The target is the CST complex subunit STN1 from Liliopsida.

Target sequence: MDGPSNRNVSTKLLCRHLLTLIVQCTRHPPIFFHPTNNKRRILRVEILGTVVSRERKPSFLKFLLDDGTGVIPCVIWLNQNSLHWKFARIQPSDLKLMAEMAMEDEETTVVGSVVRVRGQVCMYRDEIQIKVRDVMEERDPNAQTLHWVDCVRLAQT

Starting binder sequence: MSEEIKSILATLKILKKRVEKRLENAKKKGDKELTEALESMINFLEAFIELVETTDDERAVTVAYEIMYDAFREELKAAGVSEEEIEELLRV

A model of the two together, with the target as the first chain:
């Protein structure tokens, strides 16, 4: 879980860092640490790269993000807030909003797009993947370079 | 209203009737988990039917239907309904 510092801050990482996380499996769920700065626990991350493949299913949108250092699966769950607590008070506008959010995520994650992904690191069938909280198209050509600088700085400290 | 939207609306009404029938059986058996799942599905279907009747956004209807279908499958599975019965209940 989050430490006493800023719990909502996402850690900027390269895909290579995610692929080489130190994984502590003695607890459930697993705990993740930065591969070269092992005092830093990794929970919420931010990655930046190109969508190189995408699979759409009714309940989720899965895409692969390639930043030149590795490829990471990212999963958006389209029905996270759909049934559990909303059915007692569901309005037509809630259903429209749910559909609009799903369509927006689908438009953003077109293959070939450069996107910034924030989410939580998890393990699925022994593979690292990101449970996406939000995804945004990145149009600034300088953003990838700045992201890489930030990721390298963190790795060296 | 387009023919596709009329078809979806008819399908939703059919689904609602099927779920209501299954709800009566679940109540007779005292199956609380299935009863709660089916009641939730009916509330969702009622809101969805109203959405279809009031919106002109056909893409939003299609997307909401796909999400609904998968959510209903998961809810029924969690309540112990077999895959075969789920497929029969949700067949269009």
């Amino acid at each position: 879980m989050d430490g006493p510092s800023n719990r909502n801050v996402s850690t900027k990482l390269l895909c290579r860092h995610l692929l080489t996380l130190i994984v502590q499996c003695t607890r459930h769920p697993p705990i993740f640490f930065h591969p070269t700065n092992n005092k830093r626990r990794i929970l919420r991350v931010e990655i930046l790269g190109t969508v190189v493949s995408r699979e759409r299913k009714p309940s989720f949108l899965k895409f692969l993000l390639d930043d030149g250092t590795g490829v990471i699966p990212c999963v958006i769950w389209l029905n996270q807030n759909s049934l559990h607590w909303k059915f007692a008070r569901i309005q037509p506008s809630d259903l429209k909003l749910m559909a609009e959010m799903a369509m927006e995520d689908e438009e953003t994650t077109v293959v070939g797009s450069v996107v910034r992904v924030r989410g939580q690191v998890c393990m699925y069938r022994d593979e690292i993947q990101i449970k996406v909280r939000d995804v945004m198209e990145e149009r600034d050509p300088n953003a990838q370079t700045l992201h890489w600088v930030d990721c390298v700085r963190l790795a060296q400290t | 209203m387009s023919e596709e939207i009329k078809s979806i609306l008819a399908t939703l009404k059919i689904l609602k009737k099927r779920v209501e029938k299954r709800l009566e059986n679940a109540k007779k058996k005292g199956d609380k988990e299935l009863t709660e799942a089916l009641e939730s599905m009916i509330n969702f279907l009622e809101a969805f039917i109203e959405l279809v009747e009031t919106t002109d956004d056909e893409r939003a209807v299609t997307v909401a239907y796909e999400i609904m279908y998968d959510a209903f499958r998961e809810e029924l599975k969690a309540a112990g309904v077999s895959e075969e019965e789920i497929e029969e209940l949700l067949r269009v």

All structures here are computed rather than measured, so every effect on binding is a prediction.

For the Val63→Leu/Phe72→Val variant, binding to the target probably deteriorates. In the starting design, which is retained, Val63 on the binder's third helix rests against target Ala99 and Met103, while Phe72 has no steady partner. The variant cannot be placed reliably on the target, so the cause is uncertain, although the longer leucine may crowd a site that accommodates valine.

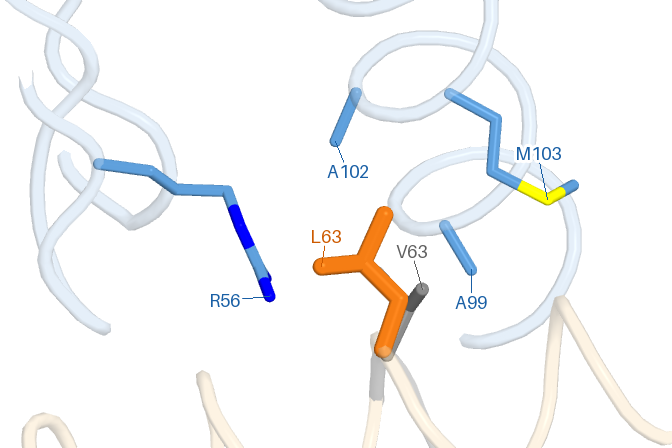
Val63→Leu near target Ala99 and Met103, with the old side chain gray, the new one orange and target residues blue. In every panel, a dashed line is a polar contact in that particular model; the text goes by what most predictions agree on, which may be fewer bonds.

The predicted effect of Ala71→Met on binding, judged against the starting design, is an improvement. On the third helix, alanine only grazes target Asn79 and Ser82, whereas methionine reaches Asn79 and the indole ring of Trp85. Binder Ser40, Met41 and Phe44 also gain contact with Trp85, suggesting that the flexible, nonpolar side chain completes a cradle for this ring. Met71 is carried forward.

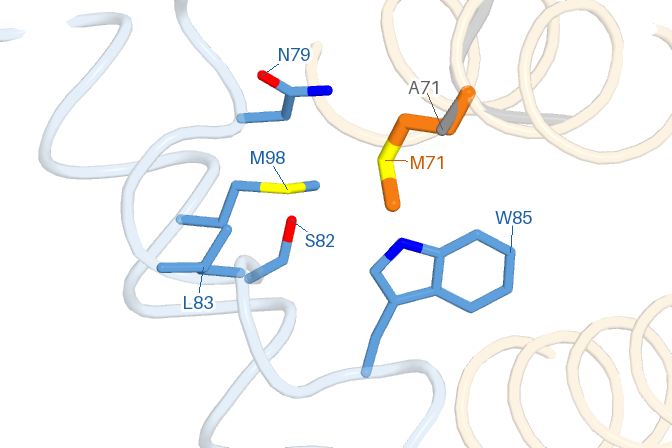
Ala71→Met with target Asn79, Ser82 and Trp85.

The modeled affinity conferred by Glu46→Met/Phe48→Trp trails that of the best design so far by a wide margin. Both positions lie on the second helix, where Glu46 has no steady contact and Phe48 meets target Leu95. No dependable complex emerges for the variant. Tryptophan may be too bulky beside Leu95, but its effect cannot be separated from the loss of the glutamate.

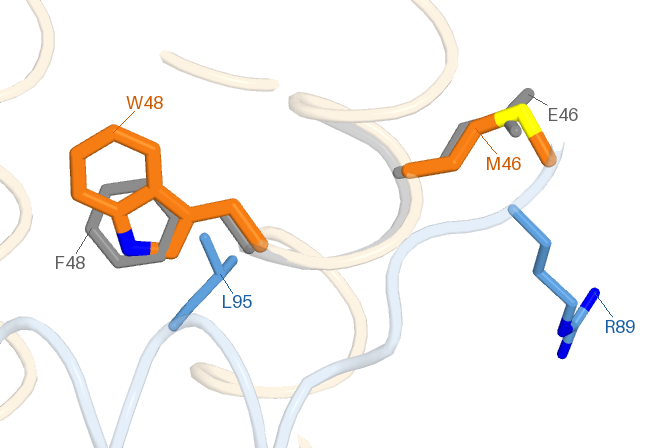
Glu46→Met/Phe48→Trp with target Arg89 and Leu95.

After Phe44→Tyr/Phe72→Leu, the binder is expected to show roughly the same affinity as the best design so far. Tyr44 preserves the aromatic contacts with target Trp85 and Leu95 and adds Ile90, but Leu72 gives up the contact that Phe72 now makes with Trp85. Elsewhere, binder Met71 gains contacts while Ser40 and Leu51 lose some. These changes may offset one another, and neither mutation is kept.

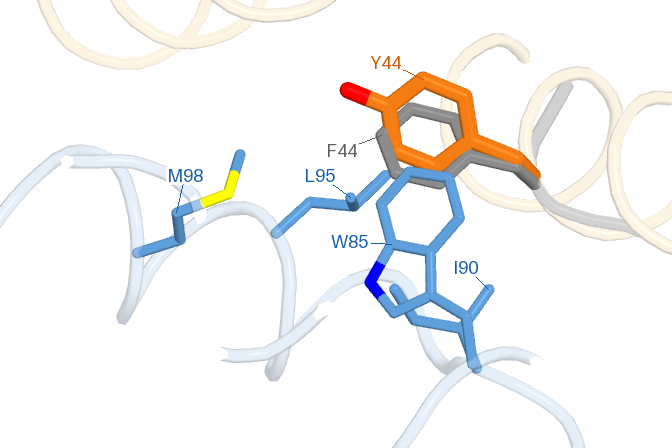
Phe44→Tyr with target Trp85, Ile90 and Leu95.

For the Glu66→Lys/Glu75→Lys variant, binding probably weakens. The two glutamates, both on the third helix, form salt bridges with target Arg56 and Lys86, respectively. Lys66 finds no steady partner, and Lys75 retains only the contact with target Trp85. Putting positive charges where the target offers positive groups is a plausible cause, and the glutamates stay.

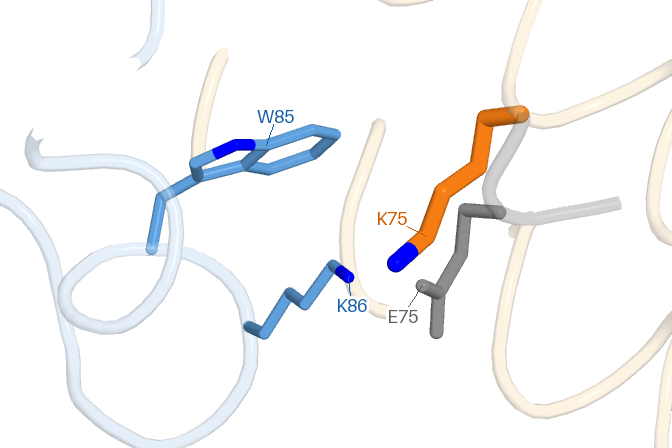
Glu75→Lys with target Trp85 and Lys86.

The computed effect of Ala47→Ser, judged against the best design so far, is a large reduction in binding. Ala47, on the second helix, nestles against target Ile90, Gln91 and Pro92, and with serine the binding mode becomes uncertain. A hydroxyl in such close quarters needs a hydrogen-bond partner to repay the loss of water, and in this setting it may fail to reach one.

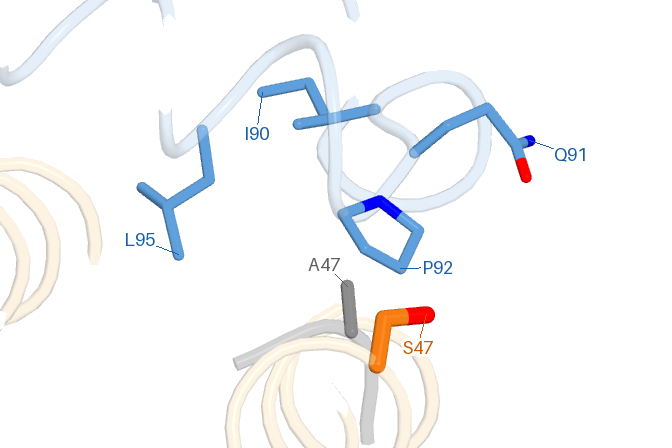
Ala47→Ser with target Ile90, Gln91 and Pro92.

The predicted affinity conferred by Asn43→Glu falls below that of the best design so far. From the second helix, Asn43 makes a hydrogen bond to the backbone of target Ala88, whereas glutamate merely brushes Ile90. Binder Ile67 also loses touch with target Leu78 and Asn79. An amide can donate a hydrogen bond and a carboxylate cannot, which may explain the preference for asparagine.

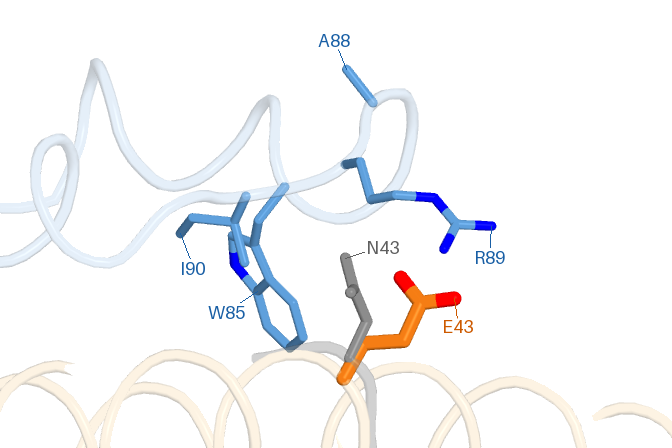
Asn43→Glu with target Ala88, Arg89 and Ile90.

After Leu51→Asp/Arg59→Thr, the binder is expected to show a severe loss of affinity. Leu51, on the second helix, covers target Pro92, Leu95 and Lys96, while Arg59, on the third, lies against Met103 and pairs with Glu107. The variant has no trustworthy position on the target. It puts a charge on a largely nonpolar patch and removes a salt bridge partner, and either could be responsible.

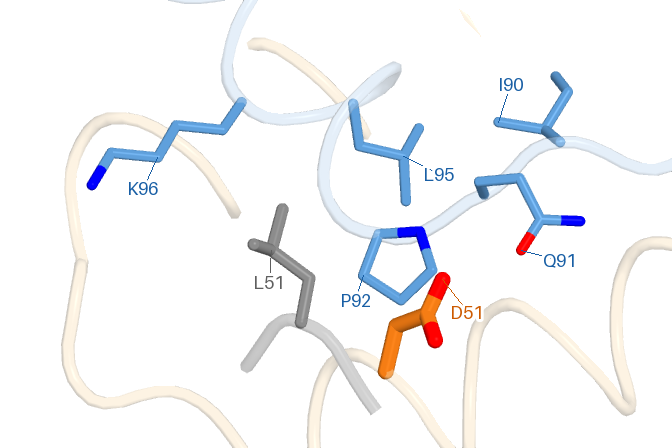
Leu51→Asp with target Pro92, Leu95 and Lys96.

For the Ala47→Phe/Thr55→Asp variant, binding probably deteriorates sharply. Asp55, in the loop between the second and third helices, turns a glancing contact with target Lys96 into a salt bridge. Phe47, however, keeps only Pro92 among the alanine's partners, and the whole binder shifts: Ser40 and Met41 leave target Trp85, and Phe48 leaves Leu95. The likely reading is that the ring does not fit and the new ion pair cannot compensate.

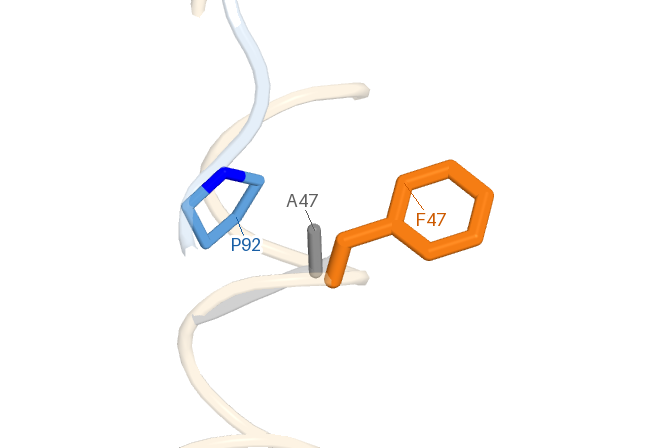
Ala47→Phe with target Pro92, the old binder laid onto the new pose.

The predicted effect of Glu50→Pro on binding is a large reduction from the best design so far. Glu50 lies against target Pro92, and the variant yields no credible complex. Proline lacks the backbone NH that a helix needs, so it may distort the binder's second helix just where it meets the target.

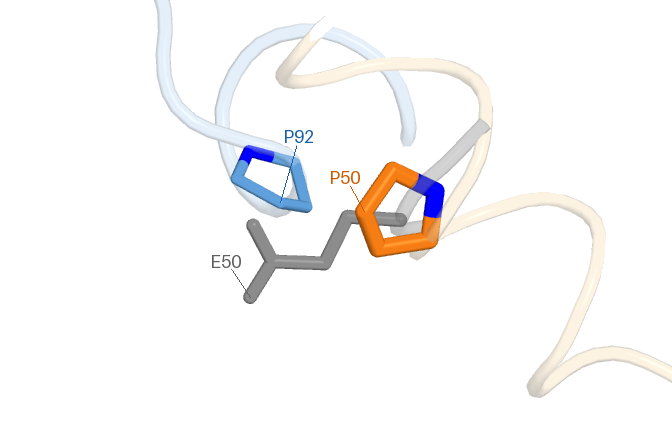
Glu50→Pro with target Pro92, the variant laid onto the earlier design's pose.

The modeled affinity conferred by Ala47→Ile/Val63→Thr trails that of the best design so far. Ile47 still touches target Ile90, Gln91 and Pro92, and Thr63 still touches Ala99 and Met103, so the contacts do not explain the decline. Extra bulk at position 47 and a hydroxyl on the nonpolar surface facing position 63 are both possible causes.

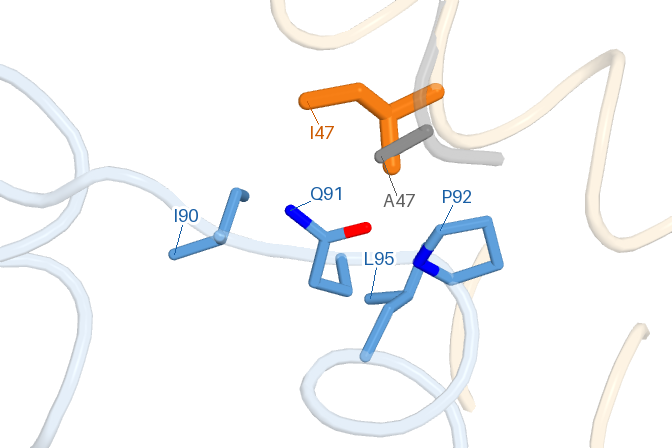
Ala47→Ile with target Ile90, Gln91 and Pro92.

After Ile67→Trp, the binder is predicted to lose much of its affinity. Ile67, on the third helix, fits among target Leu78, Asn79 and Met98. Tryptophan loses Asn79, and binder Met41 and Glu75 both part from target Trp85. The large ring seems to wedge the surfaces apart, so isoleucine stays.

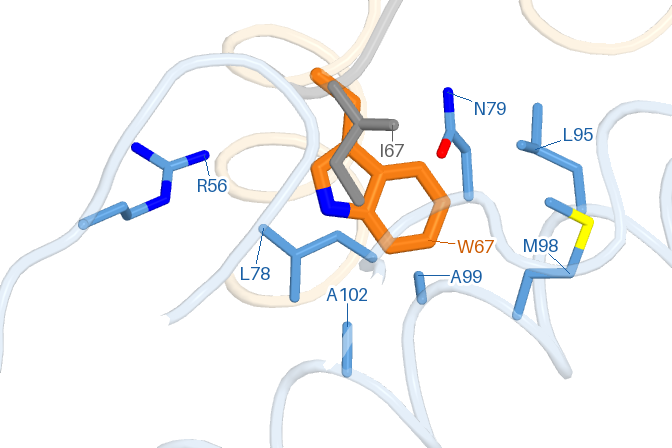
Ile67→Trp with target Leu78, Asn79 and Met98.

For the Ala47→Ser/Phe48→Met variant, binding probably improves on the best design so far. Ser47 forms hydrogen bonds with target Arg89 and the backbone of Ile90 while remaining against Pro92, and Met48 takes over the contact with Leu95. Since serine alone is strongly unfavorable in the models, the pliable methionine may let the helix settle where the hydroxyl finds partners. Met48 is not tested alone, and the pair is carried forward.

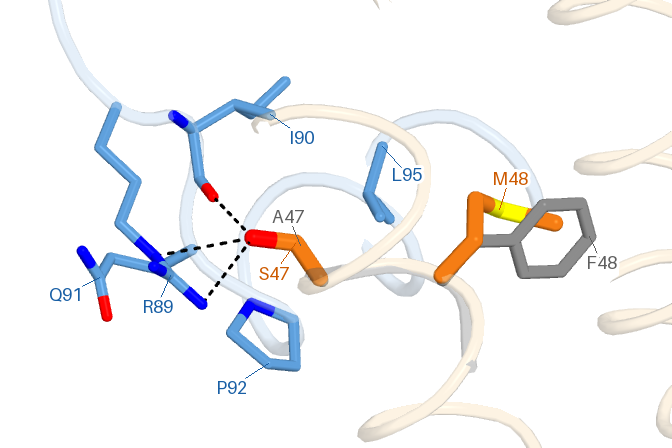
Ala47→Ser/Phe48→Met with target Arg89, Ile90, Pro92 and Leu95.

The computed effect of Ala37→Leu/Thr55→Val on binding, judged against the best design so far, is an improvement. On the second helix, Ala37 has no steady contact, but leucine reaches target Trp85. In the loop, Val55 rests against target Lys96, which threonine only skims. Binder Ser40 gains a hydrogen bond to the backbone of target Lys86, while Glu66 loses its salt bridge to Arg56. Added nonpolar contact at either site could account for the gain, and both mutations are kept.

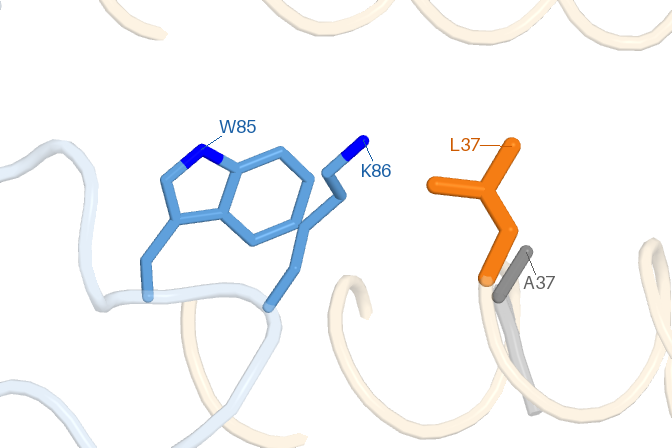
Ala37→Leu with target Trp85 and Lys86.

The predicted affinity conferred by Val63→Thr/Ala64→Gln falls far short of the best design so far. Thr63 keeps the valine's partners. Its neighbor Ala64 lightly touches target Leu95, Met98 and Ala99, whereas glutamine presses against Leu95, and binder Ile67 loses target Met98. A long polar side chain may be ill suited to this narrow, nonpolar space, though the threonine could share the blame.

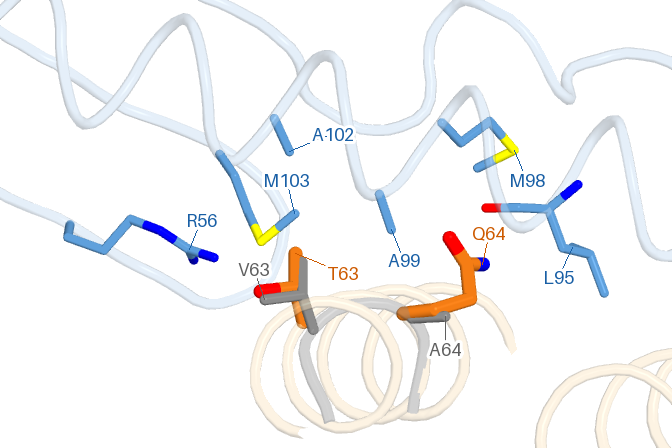
Val63→Thr/Ala64→Gln with target Leu95, Met98, Ala99 and Met103.

After Phe44→Tyr/Ala64→Gln, the binder is expected to show a large loss of affinity relative to the best design so far. Tyr44 retains target Trp85, Ile90 and Leu95, and Gln64 again meets Leu95. The loss comes even though binder Glu66 regains its salt bridge and Asp57 no longer sits close to the like charge of target Glu100. Because Tyr44 appears earlier in a neutral pair and Gln64 in a strongly unfavorable one, suspicion falls on the glutamine, although neither is tested alone.

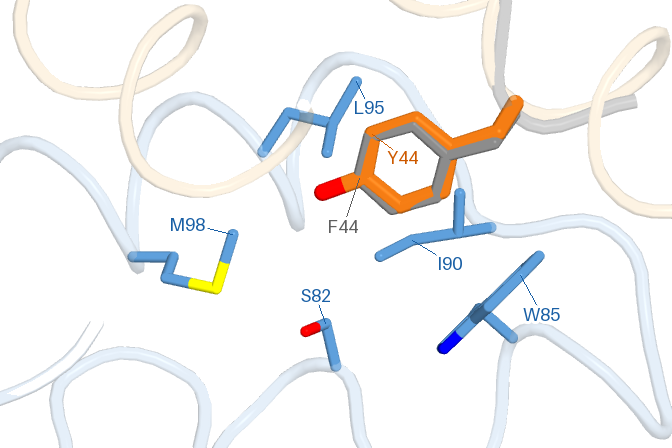
Phe44→Tyr with target Trp85, Ile90 and Leu95.

The best design overall carries Ala37→Leu/Ala47→Ser/Phe48→Met/Thr55→Val/Ala71→Met. It forms a confidently modeled interface and is predicted to bind far better than the starting design.

Final binder sequence: MSEEIKSILATLKILKKRVEKRLENAKKKGDKELTELLESMINFLESMIELVETVDDERAVTVAYEIMYDMFREELKAAGVSEEEIEELLRV

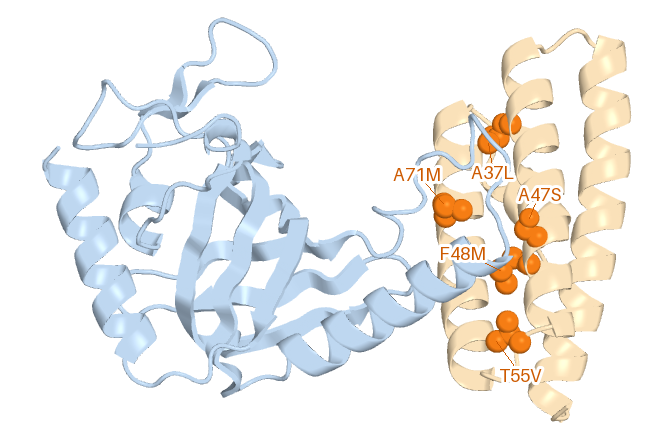
The final complex, with the target pale blue, the binder pale orange and the side chains that differ from the start as orange spheres.

The predictions favor a binder that surrounds target Trp85 with nonpolar side chains, here Leu37, Met41, Phe44, Met71 and Phe72, with the clearest evidence for methionine at position 71. Along the target helix from Pro92 to Met103, they favor moderately sized hydrophobic residues: Met48, Leu51, Val55, Val63 and Ile67. Binder position 47 suits a small side chain, either alanine or a serine accompanied by Met48, and position 64 appears best left as alanine.

Around this core, the models favor an amide at binder position 43 and complementary charges, with Glu46 facing target Arg89, Arg59 facing Glu107 and Glu75 facing Lys86. They argue against bulky rings at binder positions 47, 48 and 67, polar or charged replacements at 51, 63 and 64, lysines opposite the target's basic residues, and proline within the contacting helix, though several of these cautions rest on paired mutations.